# Mutating a minibinder against a putative quinol monooxygenase

Our target was a putative quinol monooxygenase from Actinomycetes.

Target sequence: MLTAILDLSLRPDDLEASLATLREILVDTRAFPGCAGVEVLVDTTDPTHVVVFERWDSDEADAAYRAWRAGEGASGLGDLLAAPPTLTRFHTVD

Starting minibinder: SKEMERAVRSIFKELEAILMYLIYMPPKTKEELKEAAKEAYKALLALQLAFDKAMEEEEKKENQ

Predicted starting complex, target first:
């Protein structure tokens, strides 16, 4: 089980539309083989700071998903962002 | 060594951040640069998996 934390800084113009677009992008994420779940978290002190909390069945599933987004599965995520995204991966220890 | 492994993983993390920047955030980007970054990212992902597998195999041998 792998947890991936995608840290986003959204453009501040029309955050509701940006969150709606993000949800649309994540439909394919949730459906991708080996995805065990996705949660979208909004920072309580900064509404432009959004974290996408992802669970993957394996390191291979996570890597395949990232590779897919870099190719055939390209999305409009970059259009929503004010700064580069950060991705950090964790294994659960309990 | 565990210190060398940590150093290699730190380099992988920094390189992934650079490639994600080139893929997602170049304002008024050159498409050639973006496409090159996408190809490099696919290669990096494969290298990370191969490195992880090699490190797991070494750990299993040490624990036997």
């Amino acid at each position: 089980m792998l947890t991936a934390i995608l840290d986003l800084s959204l453009r501040p113009d029309d955050l509701e539309a940006s969150l709606a677009t993000l949800r649309e992008i994540l439909v394919d994420t949730r459906a991708f083989p080996g995805c065990a779940g996705v949660e979208v978290l909004v920072d309580t002190t900064d509404p432009t700071h959004v974290v996408v909390f992802e669970r993957w069945d394996s390191d291979e599933a996570d890597a395949a998903y990232r590779a897919w987004r870099a190719g055939e599965g390209a999305s409009g995520l970059g259009d929503l962002l004010a700064a580069p995204p950060t991705l950090t991966r964790f294994h659960t220890v309990d | 060594s565990k210190e060398m492994e940590r150093a290699v993983r730190s380099i992988f993390k920094e390189l992934e951040a650079i490639l994600m920047y080139l893929i997602y955030m170049p304002p008024k980007t050159k498409e050639e640069l973006k496409e090159a970054a996408k190809e490099a990212y696919k290669a990096l992902l494969a290298l990370q998996l191969a490195f992880d597998k090699a490190m797991e195999e070494e750990e299993k041998k040490e624990n036997q």

All structures and changes in binding here were predicted by computer, and none was checked by experiment.

## Trial 1: Q48M

We began with Q48M, in the binder's second helix, and it came out far behind in the prediction. Our template, meaning the best design so far, was the starting sequence, where Q48 just grazed the target's R89. With methionine, the binder could not be placed reliably. Losing a polar amide beside an arginine may have mattered, but so faint a contact hardly explained so large a drop.

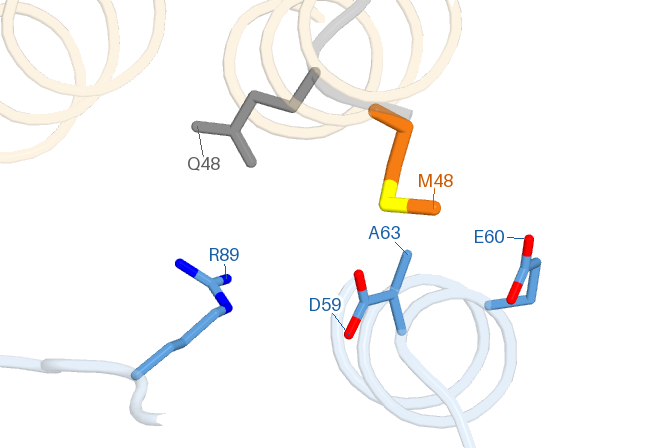
Q48M is overlaid on the template's pose near target D59, E60, A63 and R89, with the old side chain gray, the new one orange and target residues blue. Dashes in these pictures mark polar contacts in a single prediction; the text counts only contacts that most of the models share.

## Trial 2: Y21L and K42S

The pair Y21L and K42S also finished far behind the template in the prediction. Y21, in the first helix, had rested against the target's P84, and K42, in the second, had lain along its A67 and A70. Aromatic rings sit well against proline, and lysine's long stem can cover small alanines. The variant had no dependable pose. Either replacement could have removed useful surface, and we could not separate them.

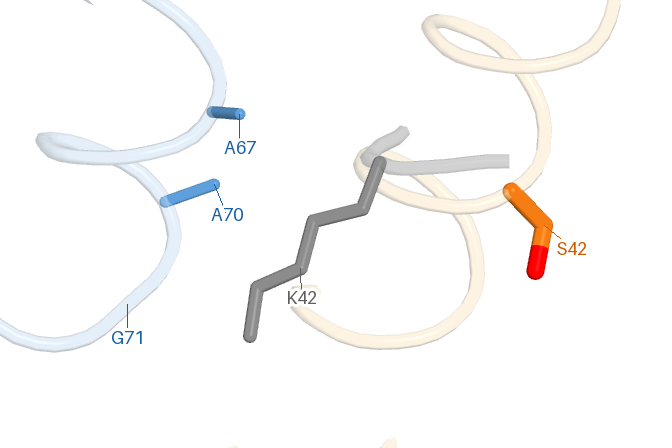
K42S is overlaid on the template's pose beside target A67, A70 and G71.

## Trial 3: L33I and D52N

With L33I and D52N, both in the second helix, the prediction came out about level. Position 33 made no lasting contact with the target either way. D52 had sat close to the target's D59, one negative charge facing another, and neutral asparagine only brushed that residue. Removing a repulsion sounds useful, but this pair brought no evident gain, and we kept the template.

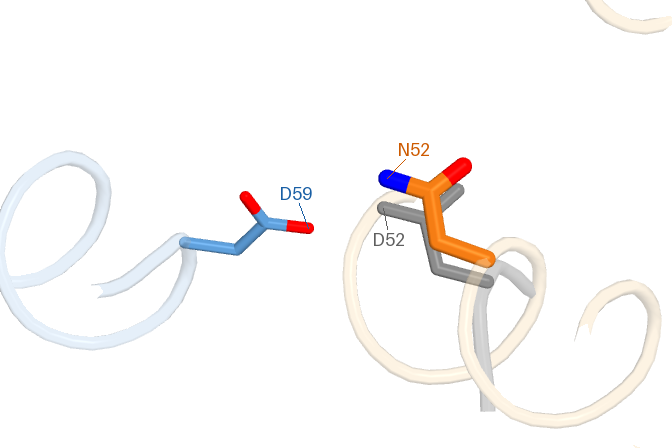
D52N is shown with target D59.

## Trial 4: M20F and A36R

Combining M20F with A36R put the design far behind in the prediction. M20, in the first helix, had nestled against the target's P85 and L87, a greasy patch suited to methionine. A36, in the second helix, had no regular partner on the target. The variant's placement was too uncertain to show what either larger side chain did, so neither could be blamed from this trial alone.

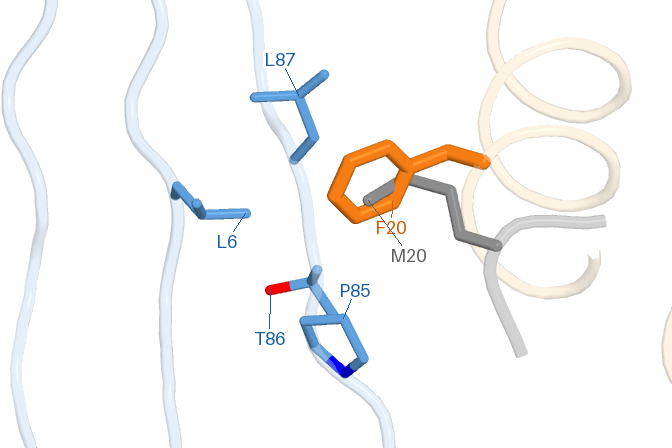
M20F is shown with target L6, P85, T86 and L87.

## Trial 5: Y24F and K42Q

Y24F together with K42Q fell far behind as well. The binder's Y24 had lain against the target's L77, G78 and P85, while K42 covered A67 and A70. Phenylalanine kept the ring without its hydroxyl, and glutamine was shorter than lysine and uncharged. These looked like modest changes, yet the prediction gave no trustworthy complex, and either could have been responsible.

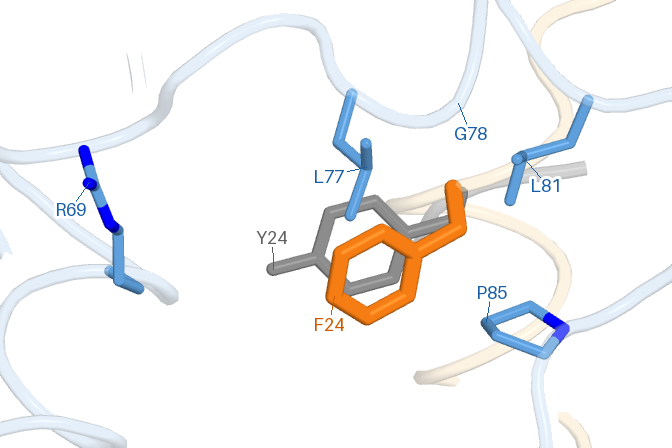
Y24F is shown with target R69, L77, G78, L81 and P85.

## Trial 6: A36R

On its own, A36R came out far behind in the prediction, again without a settled pose. Since A36 had no persistent contact with the target, the interface offered no explanation. Perhaps a long, charged side chain disturbed the binder's own packing. This mutation was thus enough for a large drop, which left the effect of M20F in trial 4 an open question.

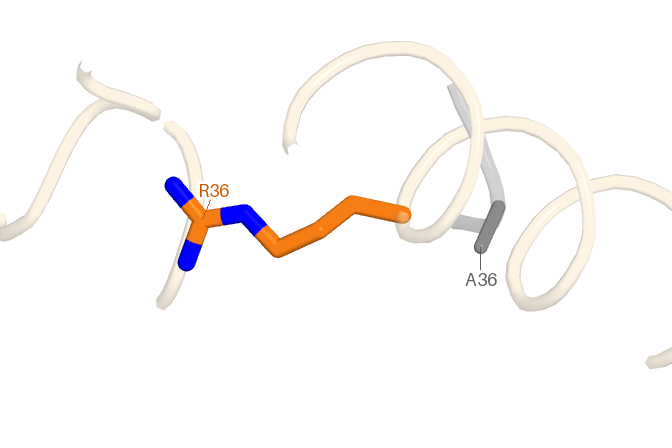
A36R is overlaid on the template's pose, with no target residue close enough to draw.

## Trial 7: K38E

The charge reversal K38E left the design trailing far behind in the prediction. K38, in the second helix, had leaned on the target's A70, and with glutamate we had no reliable pose to inspect. Alanine is uncharged, so no salt bridge with it had been lost. The shorter stem may have covered it less well, or the negative charge may have been unwelcome on a generally acidic target.

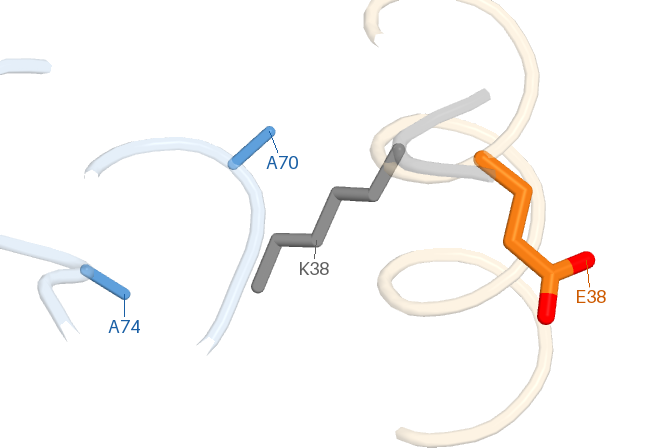
K38E is overlaid on the template's pose beside target A70 and A74.

## Trial 8: L47A

L47A, too, ended far behind in the prediction. L47 belonged to the second helix and did not consistently touch the target, yet with alanine the binder lost any well-defined placement. The contacts did not explain this. One possibility was that leucine helped hold the helices together, a job alanine would be too small to do.

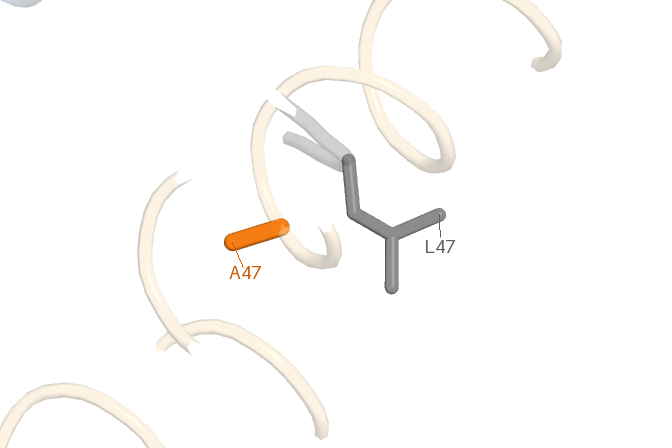
L47A is overlaid on the template's pose, with no target residue within drawing range.

## Trial 9: K42A and L49K

For K42A with L49K, the prediction put the variant far behind. L49, in the second helix, had fitted against the target's D59, E60 and A63. Lysine might seem a natural partner for those acids, but no credible pose emerged to show a salt bridge. Meanwhile, alanine removed the long stem that had covered the target's A67 and A70. Every replacement of K42 had fared badly, though always alongside another mutation, so its importance remained an inference.

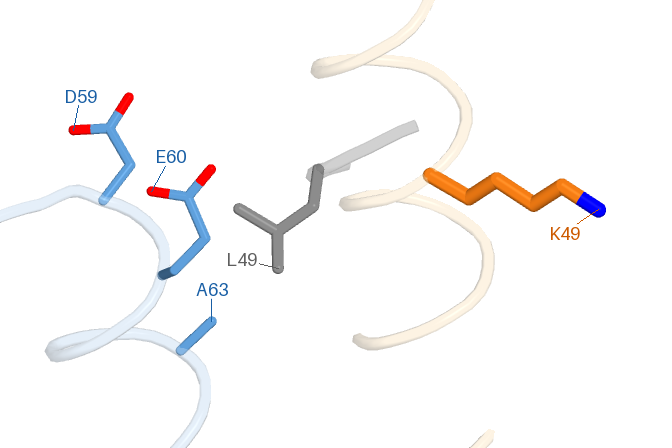
L49K is overlaid on the template's pose beside target D59, E60 and A63.

## Trial 10: Q48E and L49F

The neighboring mutations Q48E and L49F landed far behind in the prediction. Glutamate offered an opposite charge to the target's R89, but also added an acid near its D59 and E60. Phenylalanine put a broad ring where leucine had met those acids and A63. With the pose unresolved, we could not tell whether charge, shape or something else was at fault.

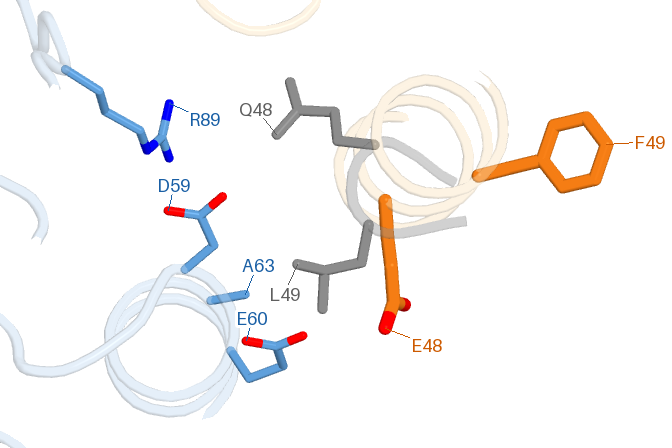
L49F and Q48E are overlaid on the template's pose near target D59, E60, A63 and R89.

## Trial 11: P26L

P26L came out ahead in the prediction and became the new template. Position 26 lay in the loop between the binder's helices, and neither proline nor leucine kept in touch with the target, so contacts did not account for the gain. Proline restricts the backbone, and replacing it may have let the neighboring Y24 and M25 settle more comfortably against the target.

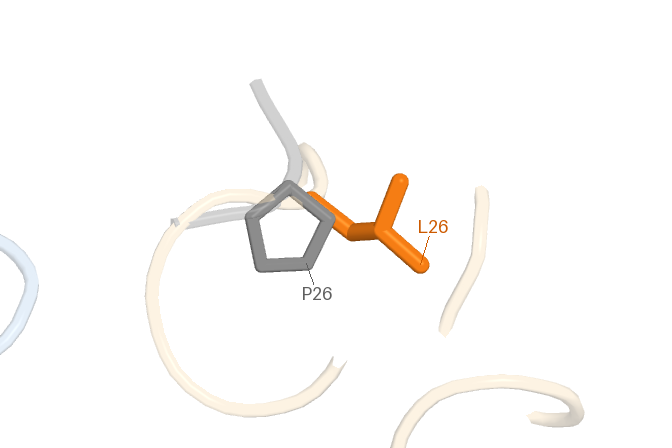
P26L is shown, with no target residue near enough to appear.

## Trial 12: M20F and Q48M

Added to the template carrying L26, M20F and Q48M moved ahead in the prediction, and both were carried forward. F20 met the target's P85 and L87 as methionine had, while M48, like glutamine, only skimmed R89. Elsewhere, the binder's E16 gained a contact with the target's L87. A flat, rigid ring may have suited the nonpolar patch, but neither mutation was tried alone on this template, so the credit belonged to the pair.

Remember that Q48M had fallen far behind in trial 1. Methionine was therefore not unsuitable in itself, and its predicted effect seemed to depend on having L26, F20 or both.

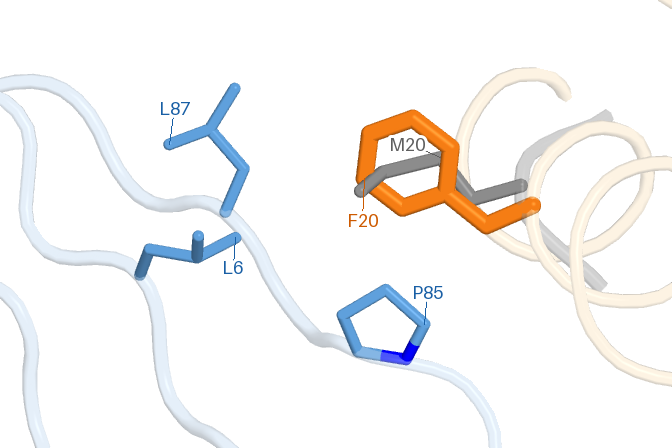
M20F is shown with target L6, P85 and L87.

## Trial 13: L15I and T29E

L15I and T29E left the prediction essentially even with the template. Neither position 15, in the first helix, nor position 29, in the loop, engaged the target steadily before or after. The binder's Y24 did pick up a contact with the target's L81, but this came with no overall advantage, and the pair was not kept.

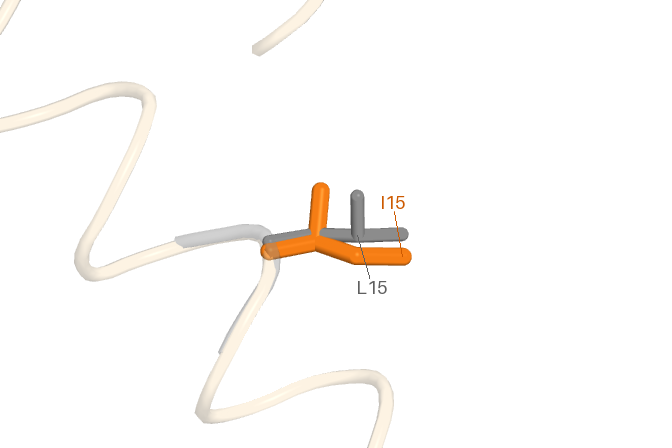
L15I is shown, with no target residue close enough to include.

## Trial 14: N63Q

N63Q came out neither ahead nor behind in the prediction. It lengthened an amide side chain at the far end of the binder's second helix, where neither version held on to the target. So mild a change away from the interface plausibly had little to alter, and the template stayed.

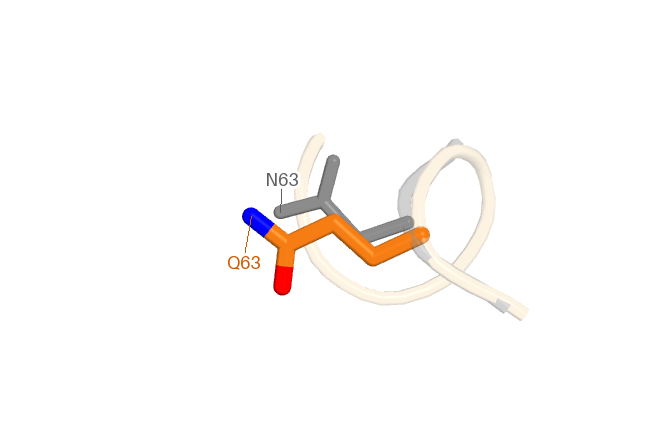
N63Q is shown, with no target residue nearby to draw.

## Trial 15: L33I

Tried alone, L33I roughly tied with the template in the prediction. As in trial 3, neither residue made a sustained contact with the target. The binder appeared to tolerate either of these equally sized hydrophobic side chains, and we retained leucine.

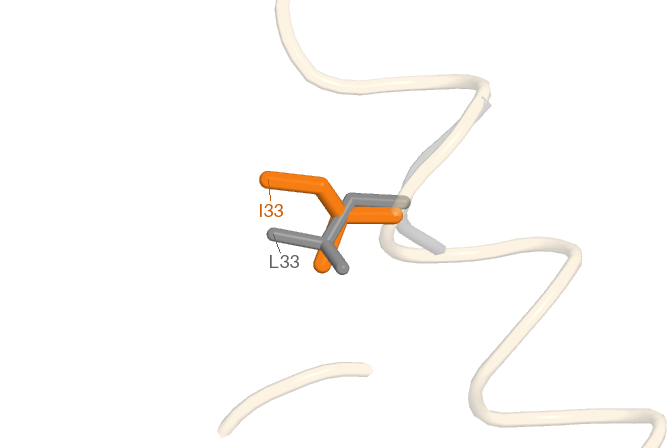
L33I is shown, with no target residue in range.

## Trial 16: F20W

F20W came out behind in the prediction, so phenylalanine stayed. Tryptophan still met the target's P85 and L87, and reached its L6 and T86 as well. However, the binder's E16 lost its contact with L87. The larger ring may have crowded the patch and shifted its neighbor. Touching more of the target did not make a better design here.

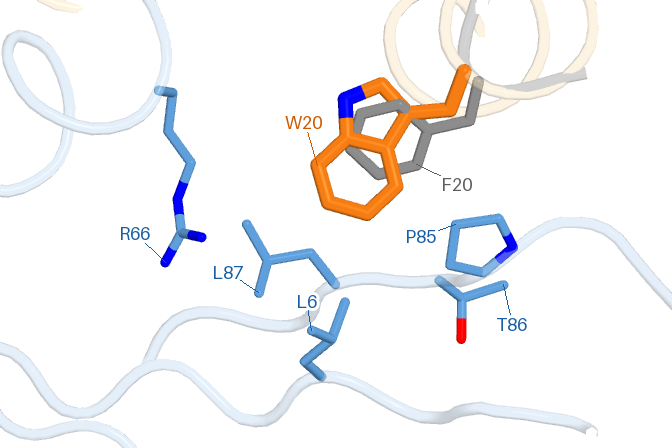
F20W is shown with target L6, R66, P85, T86 and L87.

## Trial 17: M25R and Y41L

M25R with Y41L dropped far behind in the prediction and yielded no convincing pose. M25, at the end of the first helix, had lain against L81, A83 and P84 in a target loop, a nonpolar setting with little to offer a charged arginine. Y41, in the second helix, had rested on the target's R66, and leucine lacked the aromatic face that can stack with arginine. Either loss could have caused the drop.

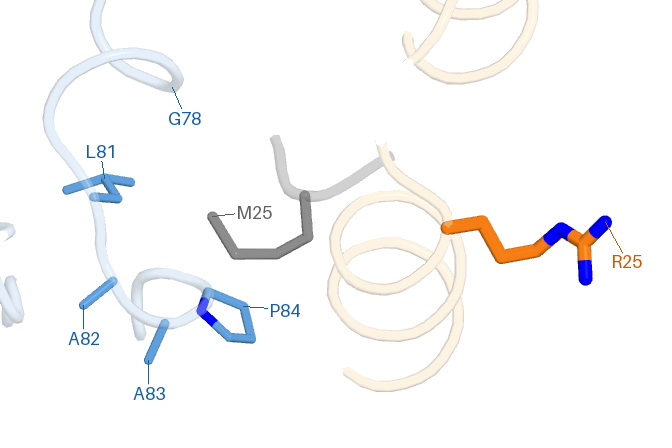
M25R is overlaid on the template's pose beside target G78, L81, A82, A83 and P84.

## The best design

The best design was the template from trial 12, carrying M20F, P26L and Q48M. It came out far ahead of the start in the prediction, with a confidently modelled interface.

Its sequence: SKEMERAVRSIFKELEAILFYLIYMLPKTKEELKEAAKEAYKALLALMLAFDKAMEEEEKKENQ

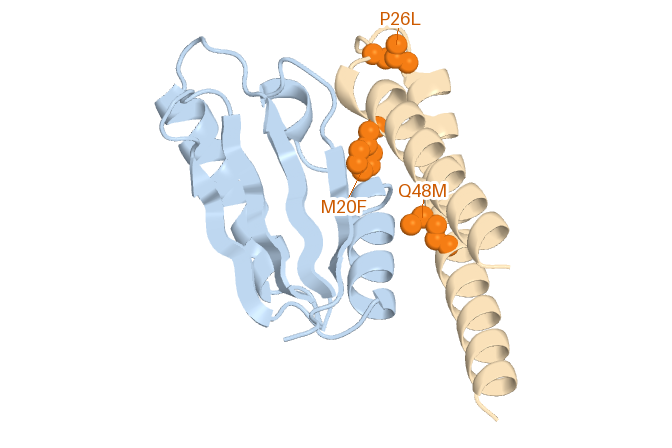
The final complex is shown with the target pale blue, the binder pale orange and the side chains that differ from the start as orange spheres.

## What this target wanted from a binder

The predictions favored a largely nonpolar first-helix face against the target's stretch from L77 to L87. The binder's F20 covered P85 and L87, Y21 met P84, Y24 lay on L77, G78 and P85, and M25 reached L81, A83 and P84. At position 20, phenylalanine was preferred to the bulkier tryptophan. Next to this patch, the acidic E16 touched L87 and formed a salt bridge with R89.

On the second helix, the favored design kept long lysine stems at 38 and 42 over the target's A70 and A67, an aromatic Y41 against R66, and leucines at 45 and 49 along the target helix from D59 to A67. Apart from K38, these were changed only in pairs or, for L45, not at all, so their individual requirements stayed uncertain. Neutralizing the binder's D52 beside the target's D59 brought no apparent benefit.

The predictions also favored leucine over proline at loop position 26, and methionine at 48 only in the company of L26 and F20. They argued against glutamate at 38, arginine at 36 and alanine at 47, at least in the starting design. Those last two positions lay outside the interface, a reminder that the residues supporting a binding face can matter as much as those on it.